# Designing an antibody Fv against a putative addiction module antidote protein

The target is a putative addiction module antidote protein from Pseudomonadota.

Target sequence: MSQIQDFPVRAESAEARTLNDILDRTQDDAAQIILALGALAKNYGMSRLARETGLSRESLYKSLSGTRSPEFATILKILSALDLDLVVRDKPISAR

Starting heavy chain (HC) and light chain (LC), each numbered sequentially: VH: DVQLKQSGSSLVQPSQSLSVTCTVSGFSLTKYDVHWVRQSPGKGLEWLGVIYHRGRPSYNAAFISRLSITKDNSKSQVFFKMNSLQARDTAIYYCARTSSSSKKIDGMEYWGQGTSVTVSS VL: DIQVTQTPSSLSASLGGKVTITCKTSQDIVNFFAWYQHKPGKGPRLLIHYASSLLPGIPSRFSGSGSGRDYSFSISNLEPEDIATYYCLQFLSGYTFGGGTKLEIK

This is the structural model for those sequences.
Amino acid sequence: MSQIQDFPVRAESAEARTLNDILDRTQDDAAQIILALGALAKNYGMSRLARETGLSRESLYKSLSGTRSPEFATILKILSALDLDLVVRDKPISAR
Amino acid sequence: DVQLKQSGSSLVQPSQSLSVTCTVSGFSLTKYDVHWVRQSPGKGLEWLGVIYHRGRPSYNAAFISRLSITKDNSKSQVFFKMNSLQARDTAIYYCARTSSSSKKIDGMEYWGQGTSVTVSS
Amino acid sequence: DIQVTQTPSSLSASLGGKVTITCKTSQDIVNFFAWYQHKPGKGPRLLIHYASSLLPGIPSRFSGSGSGRDYSFSISNLEPEDIATYYCLQFLSGYTFGGGTKLEIK
């Protein structure tokens, strides 16, 4: 019956919900996603994030301004420091 | 000429369910999000939830166990259902659309006429 | 889950005067913030979005400012039609209205 060892299901954090909701709220707009990530970074602490990513505070502010196109590698570093993974999912069926 | 028309006022018995239909015109539900907000004398405006244009709902944590928001894009209708109403749920319930379908995250600009819901004690 | 604290809960002011309403959030919301006017018998009216940008058709005597966790809304040259309840809204993470400010004009 239950030979499968289940790991505890981690509840979705407010940070993950914020970013995931952005994907439903927009039409894949990178600027809006970056702005939301910037809000999360500010609340985490920009100095702490800079140390953990190896980026300067100035570079973080510029990358997360919503007016830049940061490298995807930079976004991945920021997500990792926030203890977040990227997950790919199918778009919802939007018929009807 | 954006319009959101809500089903009419309801008198609800305690522990019963509320169902409100928001019928929209002048825009497509595949491009705009529709929110639900209530106004009660004790708490003012309270956000309840949303059905996103892509088809997923999101709910206020205080209501998630008893709230369901769905839609039918082809009929231009959004369906709000809330279970287990009590006297404190007496309020005017609104559906509301975001300002634009743009890439910007927007507040709610266009509102239905409201549905007055009274829960008798 | 972002808390929003709106003060004051009520105001009384004279015609032609100025009032200021404040909202504080439990975390930085990067100007994902709006101000609403609500009159009995009508749906809420969006006045200001992104903390400081007036919607088309809203008189310039309405203004918003602030950033981070601290946001302010002001009405100058108060007119009789400004009698209403005013609400702030954060919309970065979920949607949270402030508790409201009932404005009366003497």

Every structure and every effect described here is a computed prediction, not a measurement.

## Step 1: HC Lys103 to Ser

HC Lys103 sits in CDR-H3, where it only grazes Thr26 and Asp29 in a loop of the target. Swapping it for Ser likely leaves complex formation unaffected, so the starting design remains the best design so far.

The backbone of Ser103 forms a hydrogen bond with target Thr26, while LC Leu92 loses its packing against target Thr18. A backbone bond needs no particular side chain, and the long, charged lysine appears to contribute little in this setting.

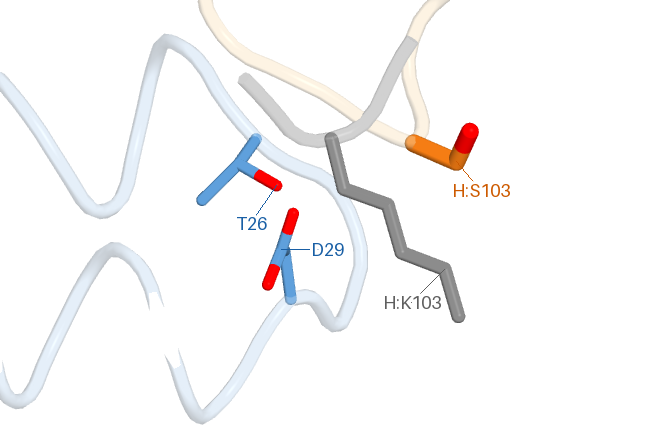
HC Lys103 to Ser beside target Thr26 and Asp29, with the old side chain in gray, the new one in orange and target residues in blue. Dashes in these pictures mark polar contacts in a single prediction; the discussion ignores those that don't recur across predictions.

## Step 2: HC Lys103 to Ala

The same lysine, loosely touching target Thr26 and Asp29, is now trimmed to a methyl group. The predicted verdict on the Ala variant is an equivalent binder, and the swap is not kept.

Ala103 brushes target Thr26, Asp29 and Gln32, and the backbone of neighboring HC Ser102 picks up a hydrogen bond to Thr26. Since Lys, Ser and Ala fare alike, neither charge nor length seems to matter much here.

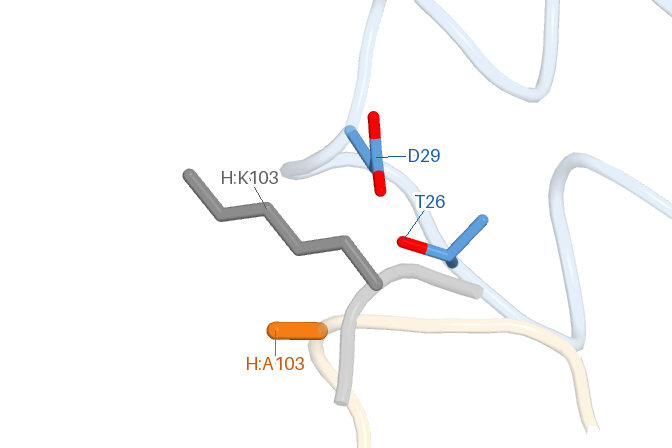
HC Lys103 to Ala, shown with target Thr26 and Asp29.

## Step 3: HC Tyr52 to His

HC Tyr52, in CDR-H2, lays its ring against Asp21, Asp24 and Arg25 on a target helix. Per the model, swapping it for His probably impairs recognition of the target, and Tyr stays.

The variant cannot be placed on the target with confidence, so there are no new contacts to read. Histidine has a smaller, more polar ring, which may cover this stretch of helix less well than a six-membered one.

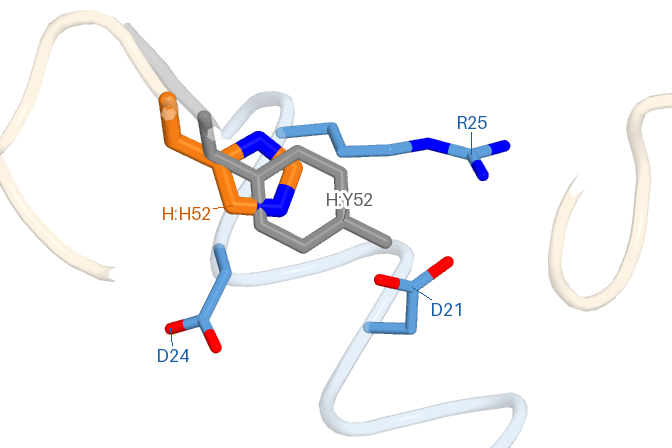
HC Tyr52 to His, shown with target Asp21, Asp24 and Arg25.

## Step 4: HC Arg54 to Lys

HC Arg54, also in CDR-H2, hydrogen-bonds to the backbone of target Leu23, packs against Asp24 and lies near the like charge of Lys91. Swapping it for Lys likely makes little difference to complex formation, and the best design so far is unchanged.

Lys54 bonds to the backbones of target Leu23 and Thr26 and forms a salt bridge with target Asp28. HC Ser102 gains hydrogen bonds to target Gln27, while LC Leu92 loses its packing on target Thr18. Either long, positive side chain seems able to find partners in this acidic neighborhood.

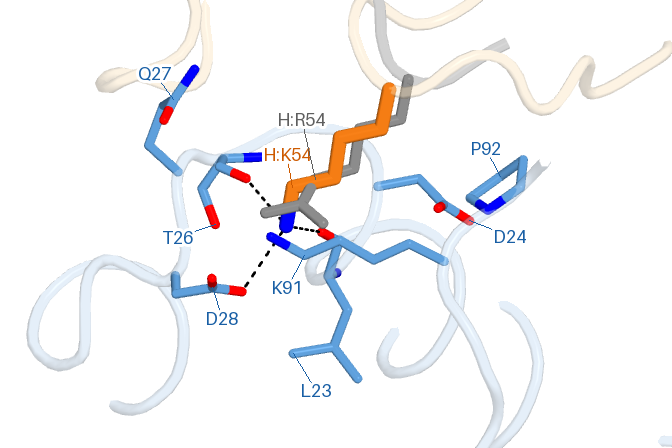
HC Arg54 to Lys, with nearby target residues including Leu23, Asp24, Thr26, Asp28 and Lys91.

## Step 5: HC Asp33 to Tyr

HC Asp33, in CDR-H1, makes only glancing contact with target Asp24 and Arg25. The predicted verdict on the Tyr variant is an impaired binder, so Asp is retained.

No reliable arrangement of the complex emerges, which leaves the cause uncertain. The swap removes a negative charge near target Arg25 and adds a bulky ring, and either could be responsible.

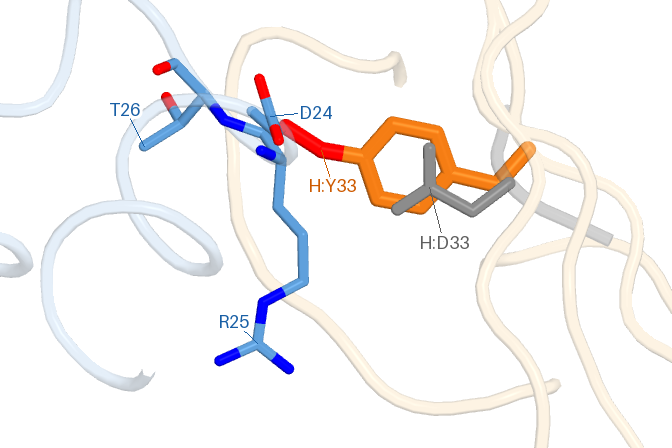
HC Asp33 to Tyr, shown with target Asp24, Arg25 and Thr26.

## Step 6: LC Leu92 to Ser

LC Leu92, in CDR-L3, packs against target Thr18 and Ala36, and its backbone hydrogen-bonds to target Arg25. Per the model, swapping it for Ser probably impairs recognition of the target severely. The swap is dropped.

The model finds no convincing way to dock this variant. Leucine spans two helical segments of the target with a branched, nonpolar side chain, and a small, polar serine would presumably leave that space unfilled.

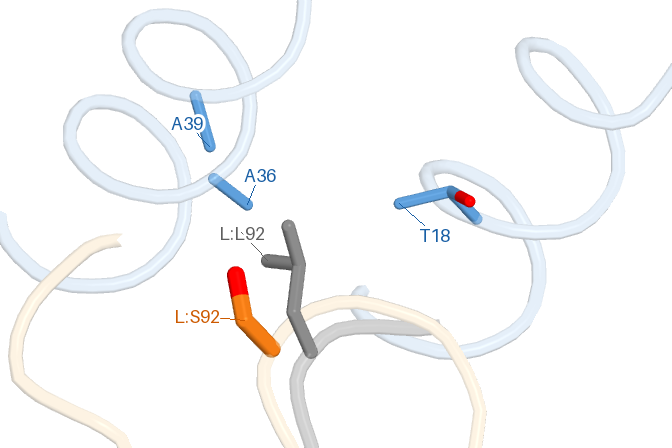
LC Leu92 to Ser, shown with target Thr18, Ala36 and Ala39.

## Step 7: LC Phe32 to Asp

LC Phe32, in CDR-L1, lies in light contact with Gln32 and Leu35 on a target helix. Swapping it for Asp likely disfavors complex formation to a large degree, and Phe stays.

Here too the binder's placement is too uncertain to interpret. Plausibly, losing the ring and bringing a carboxylate up to a largely nonpolar surface costs more than the sparse original contacts would suggest.

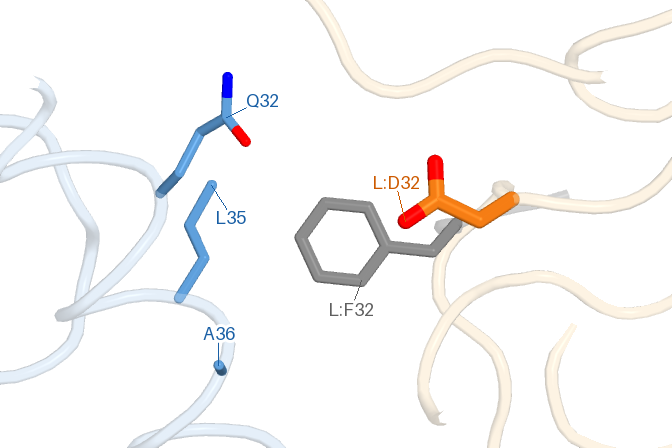
LC Phe32 to Asp, shown with target Gln32, Leu35 and Ala36.

## Step 8: HC Ser101 to Ala

HC Ser101 is in CDR-H3 but has no consistent contact with the target. The predicted verdict on the Ala variant is an equivalent binder, and the starting design is still the best design so far.

Ala101 does not engage the target either. The serine hydroxyl appears to be dispensable, both for contact and for shaping the loop.

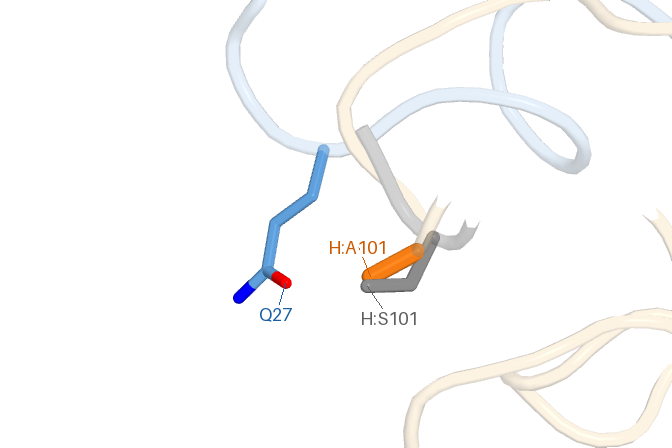
HC Ser101 to Ala, shown with target Gln27.

## Step 9: LC Tyr95 to Glu

LC Tyr95, in CDR-L3, forms a hydrogen bond with target Arg25. Per the model, swapping it for Glu probably enhances recognition of the target. This variant becomes the best design so far, and Glu95 is carried forward.

Glu95 makes a salt bridge with Arg25. Two hydrogen bonds disappear elsewhere: one from HC Arg54 to the backbone of target Leu23, and one from the backbone of LC Asp28 to target Asn43. The likely explanation is that a charged partner for Arg25, a residue that both chains contact, outweighs those losses.

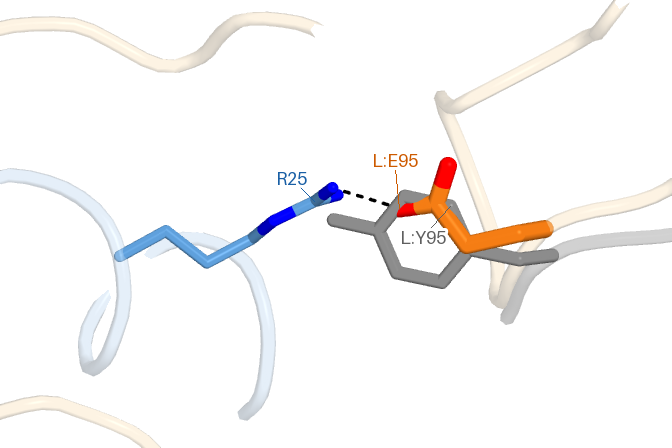
LC Tyr95 to Glu, shown with target Arg25.

## Step 10: HC Tyr52 to Phe

In the design carrying LC Glu95, HC Tyr52 still rests on target Asp21, Asp24 and Arg25. Swapping it for Phe, which removes only the hydroxyl, likely favors complex formation. The best design so far now has both HC Phe52 and LC Glu95.

Phe52 packs against the same target residues. Elsewhere, LC Phe32 gains packing on target Ala36 and LC Tyr50 gains a hydrogen bond to target Gln32, while HC Arg56 stops packing on target Asp24. Together with the His result, this suggests that the site prefers a nonpolar six-membered ring. Dropping the hydroxyl may let the Fv settle differently, though the local contacts do not show how.

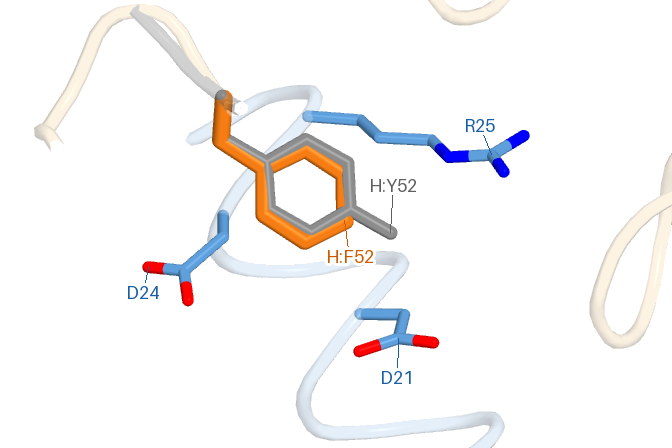
HC Tyr52 to Phe, shown with target Asp21, Asp24 and Arg25.

## Step 11: HC Thr98 to Asp

HC Thr98 lies at the base of CDR-H3 and makes no lasting contact with the target. The predicted verdict on the Asp variant is a greatly impaired binder, so Thr is retained.

Asp98 also stays clear of the target, but other contacts shift. HC Lys103 loses its backbone hydrogen bond to target Thr26, HC Ile105 its packing on target Ile22, and HC Arg54 its packing on target Gln27. HC Arg56 gains packing on target Asn20. The effect is probably indirect: a charge at the foot of CDR-H3 may disturb how the loop is presented.

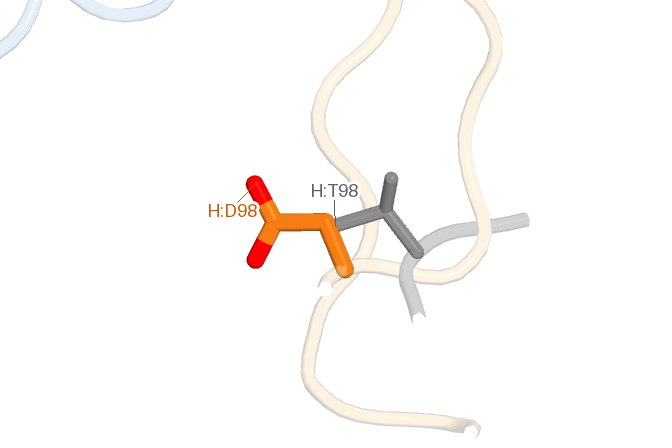
HC Thr98 to Asp, with no target residue near enough to be drawn.

## Step 12: LC Leu92 to Gln

In the best design so far, LC Leu92 packs against target Thr18, Ala36 and Ala39. Per the model, swapping it for Gln probably causes a large loss in recognition of the target, and Leu stays.

Gln92 only skims target Thr18, Ile22 and Ala39. LC Asp28 also loses its packing on target Lys42, as does LC Phe32 on target Leu35. Glutamine is close to leucine in size yet fares badly, as serine does, so the position seems to need nonpolar character as well as volume.

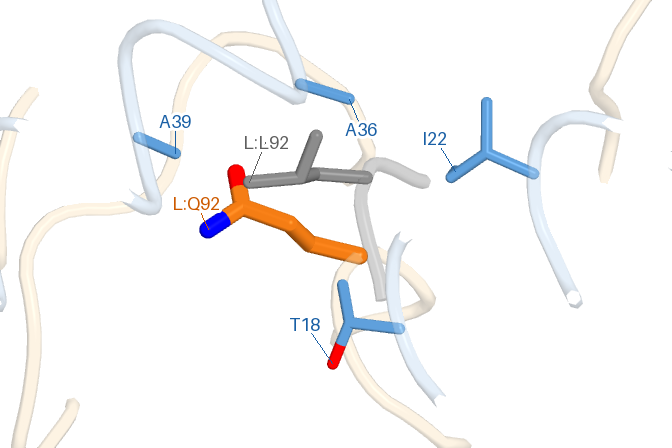
LC Leu92 to Gln, shown with target Thr18, Ile22, Ala36 and Ala39.

## Step 13: HC Arg54 to His

HC Arg54 now forms a salt bridge with target Asp24, packs against target Gln27, Pro92 and Ala95, and sits near the like charge of target Arg89. Swapping it for His likely disfavors complex formation strongly. The swap is not kept.

His54 hydrogen-bonds to the side chain and backbone of Asp24 and packs on Asp24 and Pro92, but the salt bridge is gone. Target Asp21 also loses its packing with HC Phe52, its salt bridge with HC Arg56 and its hydrogen bond with HC Ser58. Given that Lys is tolerated in the starting design, reach and positive charge are probably what the shorter, mostly neutral histidine lacks.

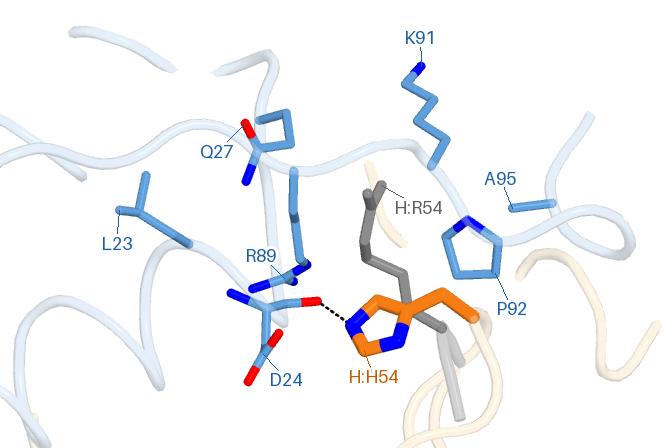
HC Arg54 to His, with nearby target residues including Asp24, Gln27, Arg89, Pro92 and Ala95.

## Step 14: HC Asp33 to Asn

HC Asp33 is in only marginal contact with target Arg25, and Asn keeps its shape while removing its charge. The predicted verdict on this variant is a much poorer binder, so Asp remains.

Asn33 gains a hydrogen bond to the backbone of Arg25. HC His53 gains one to the backbone of target Asp24 but stops packing on Arg25, and HC Arg54 stops packing on target Gln27. Both Asn and Tyr remove the negative charge, which suggests that it matters, perhaps through longer-range attraction to Arg25. New hydrogen bonds do not guarantee a better prediction.

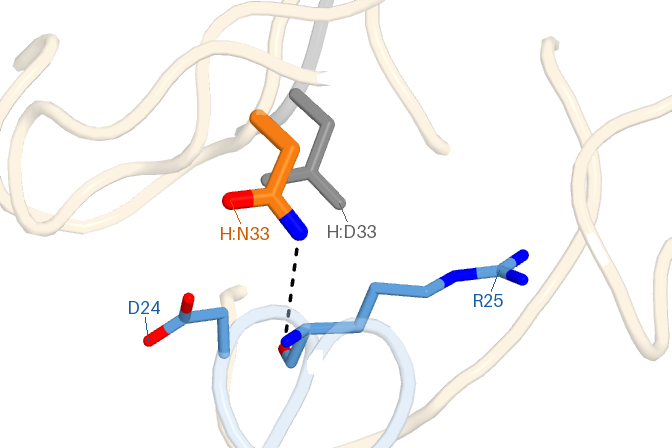
HC Asp33 to Asn, shown with target Asp24 and Arg25.

## Step 15: LC Phe32 to Val

LC Phe32 now packs against target Gln32, Leu35 and Ala36. Per the model, swapping it for Val probably impairs recognition of the target by a wide margin, and Phe is retained.

Val32 just reaches target Leu35. The hydrogen bond from LC Tyr50 to target Gln32 is lost, as is that from the HC Lys103 backbone to target Thr26. With both Asp and Val faring badly, being nonpolar is evidently not enough, and the broad ring seems necessary to cover this helix face.

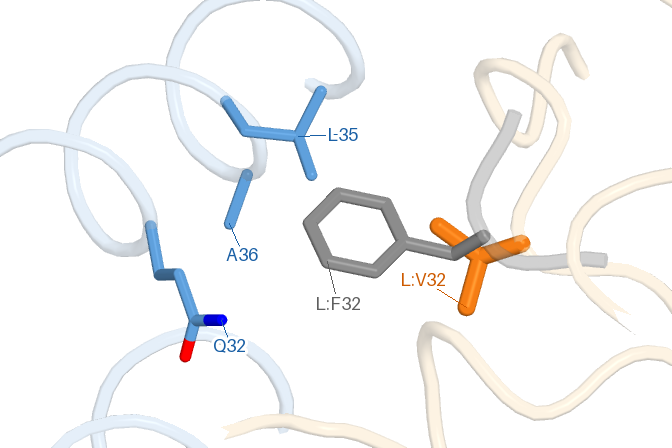
LC Phe32 to Val, shown with target Gln32, Leu35 and Ala36.

## The resulting design

The best design overall comes from step 10 and carries two swaps, LC Tyr95 to Glu and HC Tyr52 to Phe. It is predicted to be far better than the starting design, although the modelled interface is only moderately confident.

Final sequences: VH: DVQLKQSGSSLVQPSQSLSVTCTVSGFSLTKYDVHWVRQSPGKGLEWLGVIFHRGRPSYNAAFISRLSITKDNSKSQVFFKMNSLQARDTAIYYCARTSSSSKKIDGMEYWGQGTSVTVSS VL: DIQVTQTPSSLSASLGGKVTITCKTSQDIVNFFAWYQHKPGKGPRLLIHYASSLLPGIPSRFSGSGSGRDYSFSISNLEPEDIATYYCLQFLSGETFGGGTKLEIK

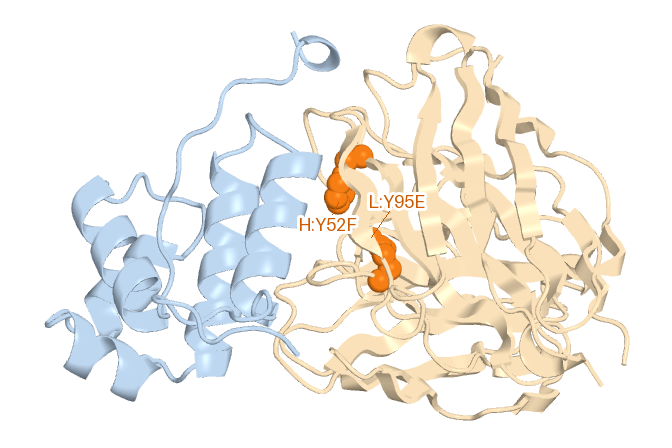
The whole final complex, with the target in pale blue, the binder in pale orange and the side chains that differ from the start as orange spheres.

## What this target wants from a binder

The predictions favor surrounding target Arg25 with complementary chemistry. LC Glu95 supplies a salt bridge, the LC Phe91 backbone supplies a hydrogen bond, and HC Phe52, His53 and Ile105 pack against it. At HC 52, a plain phenyl ring does best among those tried. Nearby HC 33 prefers to stay Asp, despite its slight contact.

The acidic target residues Asp21 and Asp24 call for long, positive side chains, provided by HC Arg54 and Arg56, though only position 54 is tested. The surface formed by target Thr18, Leu35, Ala36 and Ala39 favors substantial nonpolar groups: leucine at LC 92 and an aromatic ring at LC 32.

HC 101 and 103 look tolerant, at least in the starting design, but the small residues tried there offer no gain. The predictions argue against polar residues at LC 92, smaller ones at LC 32, histidine at HC 52 or 54, loss of the charge at HC 33, and Asp at HC 98, which appears to matter without touching the target.